The target is the AbrB/MazE/SpoVT family DNA-binding domain-containing protein of Salipaludibacillus agaradhaerens.

Target sequence: MENAHHLTLINTHLTCTFSRHQTVRLPYELRKKLPFLQRESVSVIFGDNQHEIKIVRPGPESYHNEMSVNKNGTIRIPSEIKKFMSIKEGDVLSIFLFHNHEGLVLYRC

Starting antibody Fv, numbered sequentially along each chain: VH: EVQLVESGGGLVQPGGSLRLSCAASGFTIYEHAMHWVRQAPGKGLEWVASINTGEGSTSYADSVKGRFTISADTSKNTAYLQMNSLRAEDTAVYYCARGSYRGFWRAIDYWGQGTLVTVSS VL: DIQMTQSPSSLSASVGDRVTITCRASQSIFNGFAWYQQKPGKAPKLLIYSASSLESGVPSRFSGSRSGTDFTLTISSLQPEDFATYYCQQNSPMFPGRLTFGQGTKVEIK

Modelled complex:
């Protein structure tokens, strides 16, 4: 199964769109329920395949991948990830949730 | 301080089973990918299996698929490798390893001391 | 599938020598690449991550570089503690669920 990884996660049935400013905005419904998104920066890293971005709680080695979560839920996507995945303005990303609720996967078809 | 301590290795006959344990301290395994990597005597490193308990995912090398099962017990902060239908070519030192990120890329930043599994008649 | 081919398989060198080890990926992996050092009887240790970045605590005589799918580990002035086996490893999302090691390069005293 090519896309088995995200199929093992919780499908939120929510999406976000990649903006011209290289950002995504996470839906309020999701942000208010997930503590790691409310007060902290997050780590934005490669997922398990070339169609996925992970957004997780920062670890001790969060050098280049730590991004602020703005008050309106906006997170910048590092240029390295944008280039690797060839994400463009207007691309829609489906949102999946880790079972422990401590991370997200953004999936681009 | 991060530590990984493997146990459960030993001598077993072909067709037998063993269960390896990797007790972690200094971090929560629920927040990291955990790997098993083996090394046959005098040979190179071979990846065996990975688990990410927080995400709910596992993966296996083709050479062990269907015979080995990786699992974790987050309440004990311990990863496991159940090895069934063992063969002589499974003889190796088995390392537990922690996955982490350096920037956007993945790396193995900590390794255990290894536990020896010997499969022979 | 992705293959990581190290060269040479072994080499003999003297203290103070410049040592170069190469690893070729069979397909593009970008910077999803690391170097590990393993001394006899010990577990491996991370040296270089993201192809060229030095892990904390690793001496500056070690360096890594990438040109396309060719990766190089250089030890600028070999020290007695550097006699070990070196492994390259791909960890790129291009090959999901896989960790692929090269076969290793043993660095021995001449």
């Amino acid at each position: 199964m090519e896309n088995a990884h995200h199929l093992t996660l919780i499908n939120t049935h929510l999406t976000c769109t990649f903006s011209r400013h290289q950002t995504v905005r996470l839906p309020y419904e999701l942000r208010k329920k997930l503590p790691f998104l409310q007060r902290e920066s997050v780590s934005v890293i490669f997922g398990d395949n070339q169609h996925e971005i992970k957004i997780v709680r920062p670890g001790p080695e969060s050098y280049h991948n730590e991004m602020s979560v703005n008050k309106n839920g906006t997170i910048r996507i590092p240029s390295e990830i944008k280039k690797f995945m060839s994400i463009k303005e207007g691309d829609v990303l489906s949102i999946f949730l880790f079972h422990n609720h401590e991370g997200l996967v953004l999936y681009r078809c | 301080e991060v530590q990984l301590v493997e146990s459960g290795g030993g001598l077993v006959q072909p067709g037998g089973s063993l269960r390896l344990s990797c007790a972690a301290s200094g971090f929560t395994i629920y927040e990291h990918a955990m790997h098993w990597v083996r090394q046959a005597p005098g040979k190179g490193l071979e990846w065996v299996a990975s688990i990410n308990t927080g995400e709910g995912s596992t993966s296996y090398a083709d050479s062990v698929k269907g015979r080995f099962t990786i699992s974790a017990d987050t309440s004990k902060n311990t990863a496991y490798l159940q090895m069934n239908s063992l063969r002589a070519e499974d003889t190796a030192v088995y390392y537990c390893a922690r996955g982490s990120y350096r920037g956007f890329w993945r790396a193995i930043d900590y390794w255990g001391q290894g536990t020896l599994v010997t499969v022979s008649s | 599938d992705i293959q990581m081919t190290q060269s040479p398989s072994s080499l003999s060198a003297s203290v103070g020598d410049r040592v170069t080890i190469t690893c070729r990926a069979s397909q593009s992996i970008f910077n999803g690449f690391a170097w590990y050092q393993q001394k006899p009887g010990k577990a491996p240790k991370l040296l270089i991550y993201s192809a060229s970045s030095l892990e904390s605590g690793v001496p500056s005589r070690f360096s890594g570089s990438r040109s396309g799918t060719d990766f190089t580990l250089t030890i600028s002035s070999l020290q007695p503690e550097d006699f070990a086996t070196y492994y390259c490893q791909q960890n790129s999302p291009m090959f999901p669920g896989r960790l692929t090691f090269g076969q290793g390069t043993k660095v021995e005293i001449k």

All structures and outcomes described here are computed predictions, plausible but unverified by measurement.

Step 1. The starting design, the first reference, has no reliable modelled pose, so the contacts of VH E31 are unknown. Does VH E31R compromise binding?

Result: It doesn't; predicted binding is far stronger, and this becomes the reference. VH R31 hydrogen-bonds to the backbone of target R57 and P58 and lies against R57 despite their shared charge. Arginine can donate these bonds where glutamate cannot, which probably helps anchor the antibody.

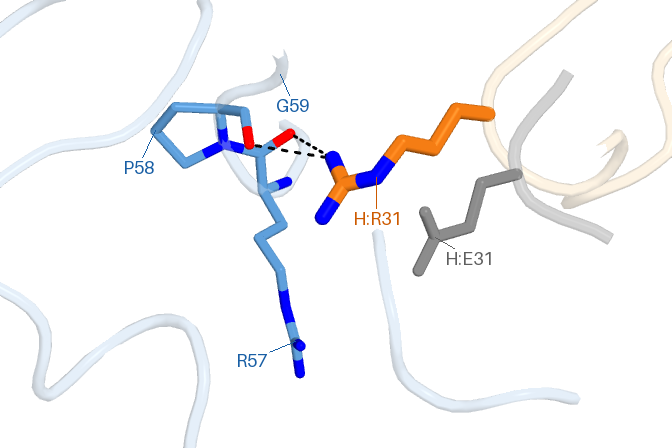
VH E31R, with the old side chain in gray, the new in orange, and target R57, P58 and G59 in blue. In every panel, a dashed line is a polar contact in that particular model; a bond that most other predictions lack is treated as absent in the text.

Step 2. VH E55 forms a salt bridge with target K54, rests on F98, bonds through its backbone to T8 and sits near the like-charged D48. How would you characterise the outcome of VH E55D?

Result: Impaired binding is predicted, and the reference stays. VH D55 hydrogen-bonds to target H5, and VH S100 gains contact with target E61, but the K54, F98 and T8 interactions disappear. The shorter acid seems unable to reach its partners while remaining close to target D48.

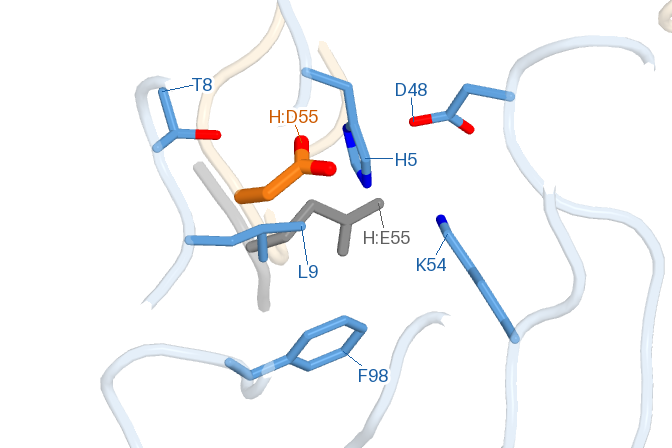
VH E55D among target H5, T8, D48, K54 and F98.

Step 3. VH G54 has no steady contact, and VH R106 forms a salt bridge with target D48. VL P93 nestles against target F46, N49 and F84 and shares a backbone hydrogen bond with Q50. Is combining VH G54V, VH R106Y and VL P93A harmful or helpful?

Result: Very harmful, apparently: the model finds no dependable pose, and the set is dropped. Losing the salt bridge or the proline's packing could be responsible, but the replacements cannot be judged separately.

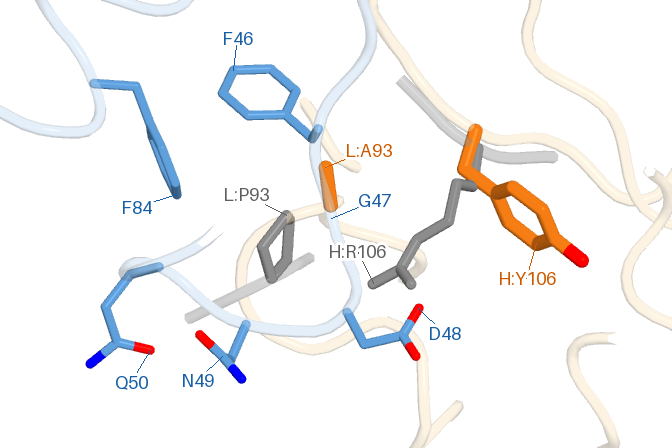
VL P93A and VH R106Y laid onto the reference pose, near target F46, D48 and F84.

Step 4. VL P93E alone replaces the ring lying against target F46, N49 and F84. What is the verdict?

Result: Strongly detrimental in the prediction, with no convincing pose, so proline stays. A charged side chain probably fits poorly beside two phenylalanines and the acidic target D48.

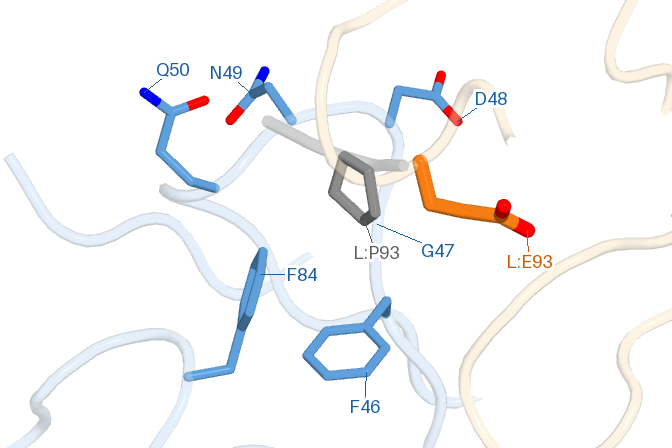
VL P93E beside target F46, D48, N49 and F84.

Step 5. VH G56 grazes target T8, VH R98 brushes target E61, and VL F30 leans on target F84. What is the effect of VH G56I, VH R98K and VL F30I together?

Result: Negative, by a large predicted margin. No reliable pose remains, and none is kept. Lost aromatic packing or crowding at the former glycine might contribute, though neither is isolated.

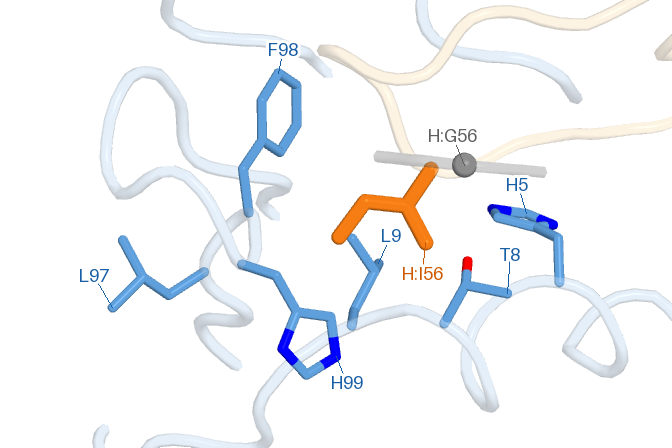
VH G56I laid onto the reference pose, near target H5, T8 and F98.

Step 6. VL P93V puts a small hydrophobic side chain where proline meets target F46, N49 and F84. Does it compromise binding?

Result: Yes, predicted binding is severely compromised, the pose becomes uncertain, and the reference stands. Hydrophobicity alone appears insufficient; proline's shape or its restraint of the loop backbone probably matters.

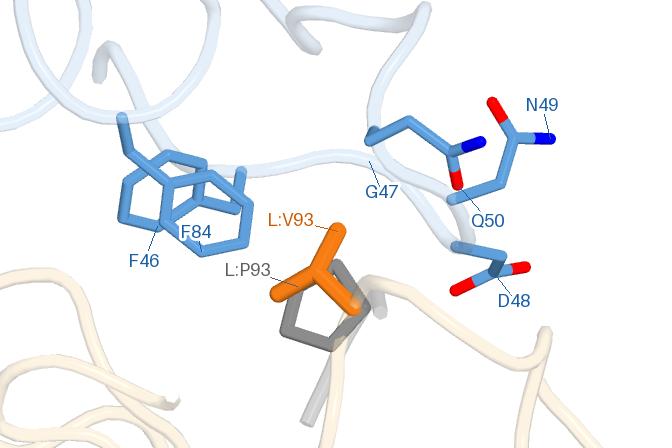
VL P93V beside target F46, N49, Q50 and F84.

Step 7. VH N52 hydrogen-bonds to target D48, while VL P93 sits on the patch around target F46 and F84. How would you characterise VH N52Q with VL P93R?

Result: Greatly impaired binding in the model, without a trustworthy pose, so both are discarded. Steps 4 and 6 suggest that losing proline could suffice, leaving the glutamine's effect unknown.

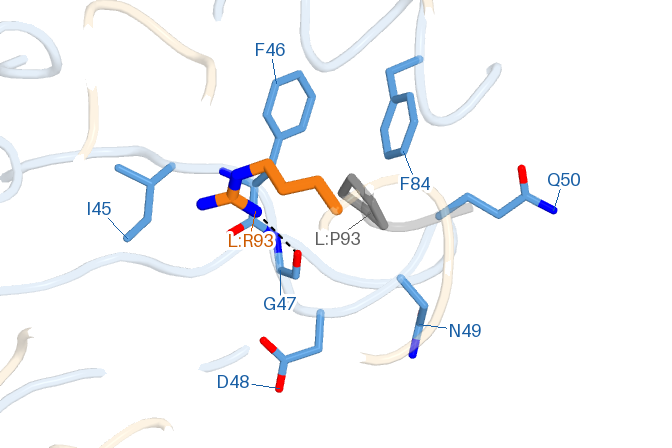
VL P93R beside target F46, D48, N49 and F84.

Step 8. VH Y101 lies against target I45 and hydrogen-bonds to the backbone of F46. Is VH Y101W harmful or helpful?

Result: Neither, apparently; predicted binding is about the same, and the reference keeps tyrosine. VH W101 contacts target I45, F46 and S62 and makes backbone hydrogen bonds with E61 and Y63. These gains may offset the lost bond to F46.

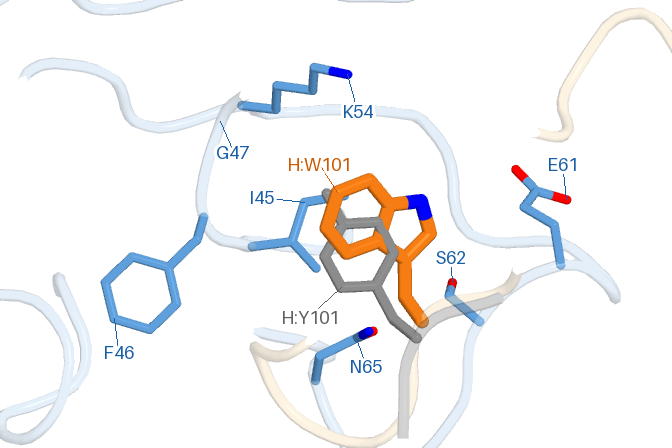
VH Y101W among target I45, F46, E61 and S62.

Step 9. VH G54 makes no lasting contact with the target. What is the verdict on VH G54D?

Result: Highly detrimental, as computed, and it is not kept. There is no dependable pose to explain why, but another acid beside VH E55 may be unwelcome so near the hydrophobic target F98.

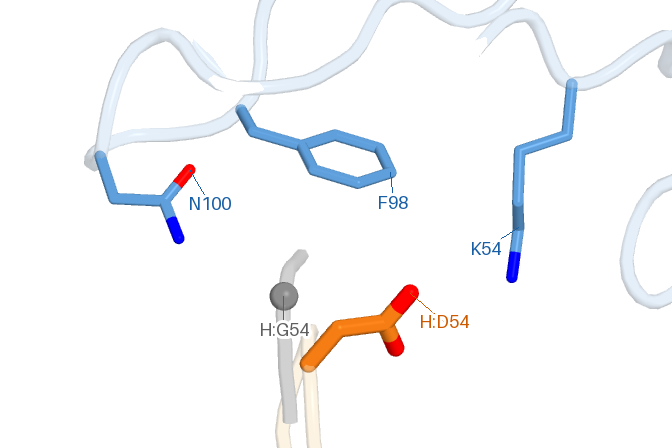
VH G54D near target K54, F98 and N100.

Step 10. VH N52 bonds to target D48, and VH E55 engages target K54, F98 and T8. What is the effect of VH N52D with VH E55D?

Result: Negative, and heavily so in the prediction; no clear pose emerges and the reference holds. VH E55D was already unfavorable alone, and VH D52 probably adds repulsion from target D48.

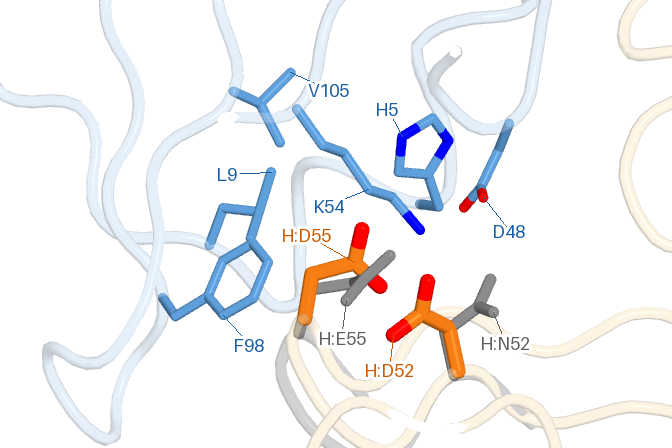
VH N52D and VH E55D laid onto the reference pose, near target H5, D48, K54 and F98.

Step 11. VH S100 skims target E61, VH Y101 engages target I45 and F46, and VL F30 touches target F84. Do VH S100R, VH Y101F and VL F30T together compromise binding?

Result: Yes, modelled binding is badly compromised, with no secure pose, and all are dropped. Added bulk, a missing hydroxyl or lost aromatic packing could each contribute. VL F30 also changes in step 5, but neither step isolates it.

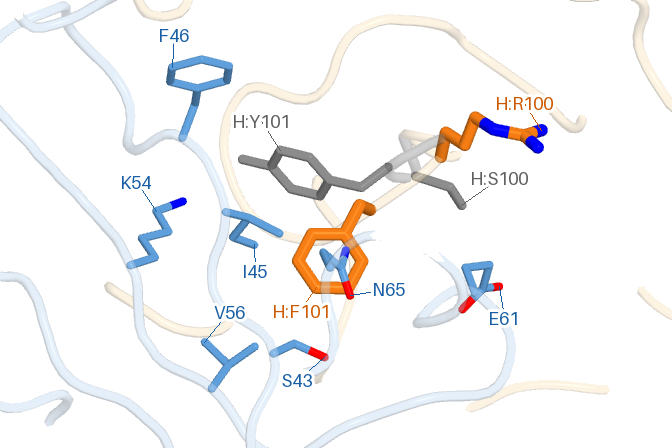
VH S100R and VH Y101F laid onto the reference pose, near target I45, F46 and E61.

Step 12. VH G54 lacks a steady partner, whereas VH R106 pairs with target D48. Is VH G54F with VH R106K harmful or helpful?

Result: Helpful, apparently; predicted binding improves and the pair enters the reference. VH F54 settles against target V56, F98 and E102, and its backbone bonds to N100. VH K106 has no steady contact, while VL P96 now meets target D48. Hydrogen bonds from VH N52, VH Y101 and VL P93 to target D48, F46 and Q50, respectively, are lost. The new aromatic packing plausibly outweighs these losses, although neither replacement is tested alone.

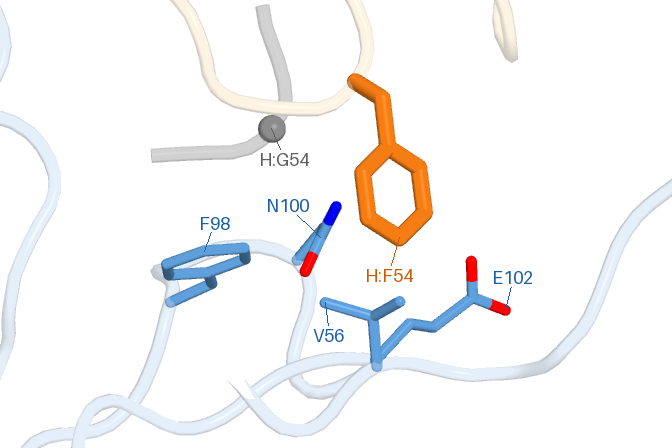
VH G54F among target V56, F98, N100 and E102.

Step 13. VH F54 covers target V56, F98 and E102 and bonds to N100, while VH S57 has no regular partner. What is the verdict on VH F54N with VH S57N?

Result: Sharply detrimental in the model, so the reference is unchanged. VH N54 still reaches target F98 and N100 but loses V56 and E102. VH N57 touches target H5 and bonds to D48. Target E61 gains a hydrogen bond from VH H32 but loses a salt bridge that the reference makes through VH R31. The new polar contacts seemingly cannot make up for the ring and that bridge.

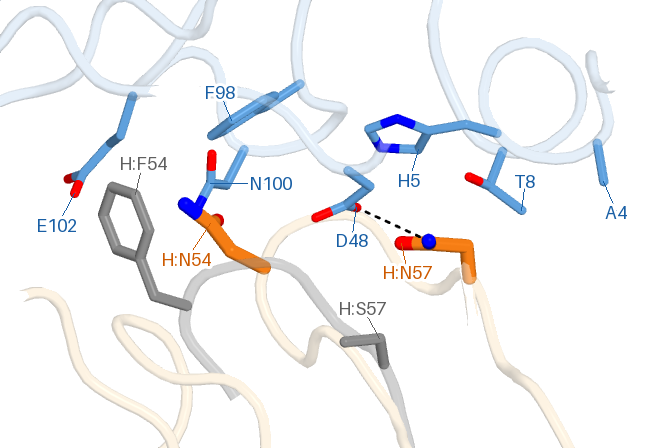
VH F54N and VH S57N near target H5, D48, F98 and N100.

Step 14. VH R31 bonds to the backbone of target R57 and P58 and pairs with E61; the framework residue VL Y49 has no steady contact. What is the effect of VH R31K with VL Y49M?

Result: Negative, with a large predicted loss and no reliable pose, so neither is kept. Lysine preserves the charge but probably cannot reproduce arginine's spread of hydrogen bonds. An indirect effect of the framework replacement remains possible.

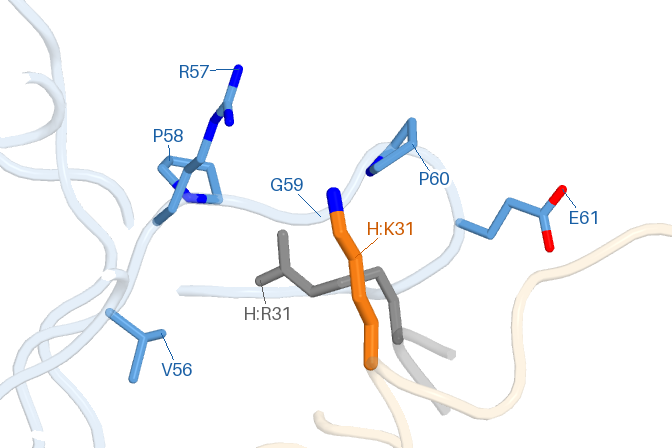
VH R31K near target R57, P58 and E61.

Step 15. VH H32 rests on target E61. VH W105 contacts target F46, E80 and F84, hydrogen-bonding to E80, and VL M94 lies against target Q50 and F84. How would you characterise VH H32Y, VH W105Y and VL M94G together?

Result: Improved binding is predicted, and all three are carried forward. VH Y32 spans target P60 and E61. VH Y105 gives up target F84 but keeps F46 and the bond to E80, while VL G94 only grazes target D48, N49 and F84. Elsewhere, VH E55 and VH S57 meet target L7, VH T58 gains a backbone bond with target H6, and VH F104 leaves target N65. The smaller side chains may let the antibody settle against the target's N-terminal segment, but no single replacement can be credited.

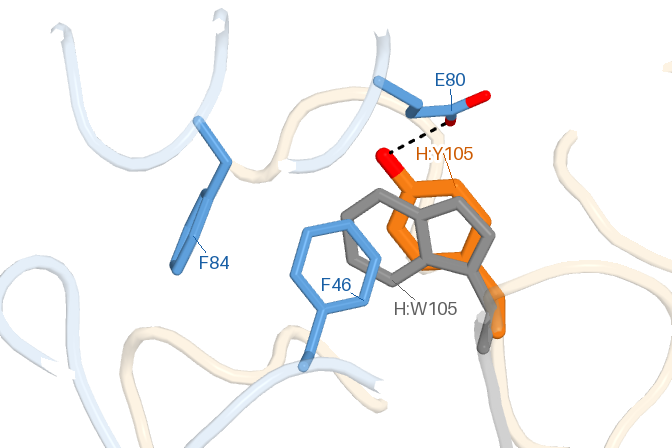
VH W105Y beside target F46, E80 and F84.

The best design overall comes from step 15 and is predicted to bind far better than the start, with a confidently modelled interface. It carries VH E31R, H32Y, G54F, W105Y and R106K, plus VL M94G.

Final sequence: VH: EVQLVESGGGLVQPGGSLRLSCAASGFTIYRYAMHWVRQAPGKGLEWVASINTFEGSTSYADSVKGRFTISADTSKNTAYLQMNSLRAEDTAVYYCARGSYRGFYKAIDYWGQGTLVTVSS VL: DIQMTQSPSSLSASVGDRVTITCRASQSIFNGFAWYQQKPGKAPKLLIYSASSLESGVPSRFSGSRSGTDFTLTISSLQPEDFATYYCQQNSPGFPGRLTFGQGTKVEIK

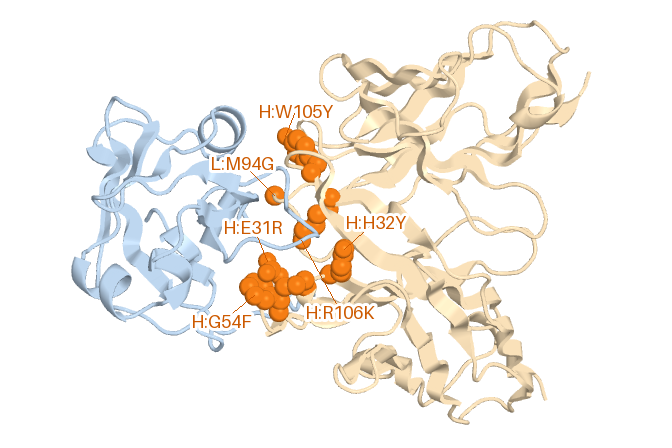
The whole final complex, with the target pale blue, the binder pale orange and side chains that differ from the start as orange spheres.

Against this target, the predictions most clearly favor arginine at VH 31 for the target's R57 to E61 loop, glutamate at VH 55 to reach target K54, and proline at VL 93 against target F46 and F84. Combined replacements also support phenylalanine at VH 54, over target V56 and F98, and tyrosines at VH 32 and VH 105 alongside glycine at VL 94. VH 101 accepts tyrosine or tryptophan against target I45. VH F104 and VL F30 add aromatic contacts with target F46 and F84, respectively, though their individual importance is untested.

The predictions disfavor replacing VL P93, shortening VH E55 or placing aspartate at VH 54. Less certainly, they argue against lysine at VH 31, asparagine at VH 54 and an added acid facing target D48. Matching charge or hydrophobicity appears insufficient here, and the favored side chains also have the length and shape to meet their partners.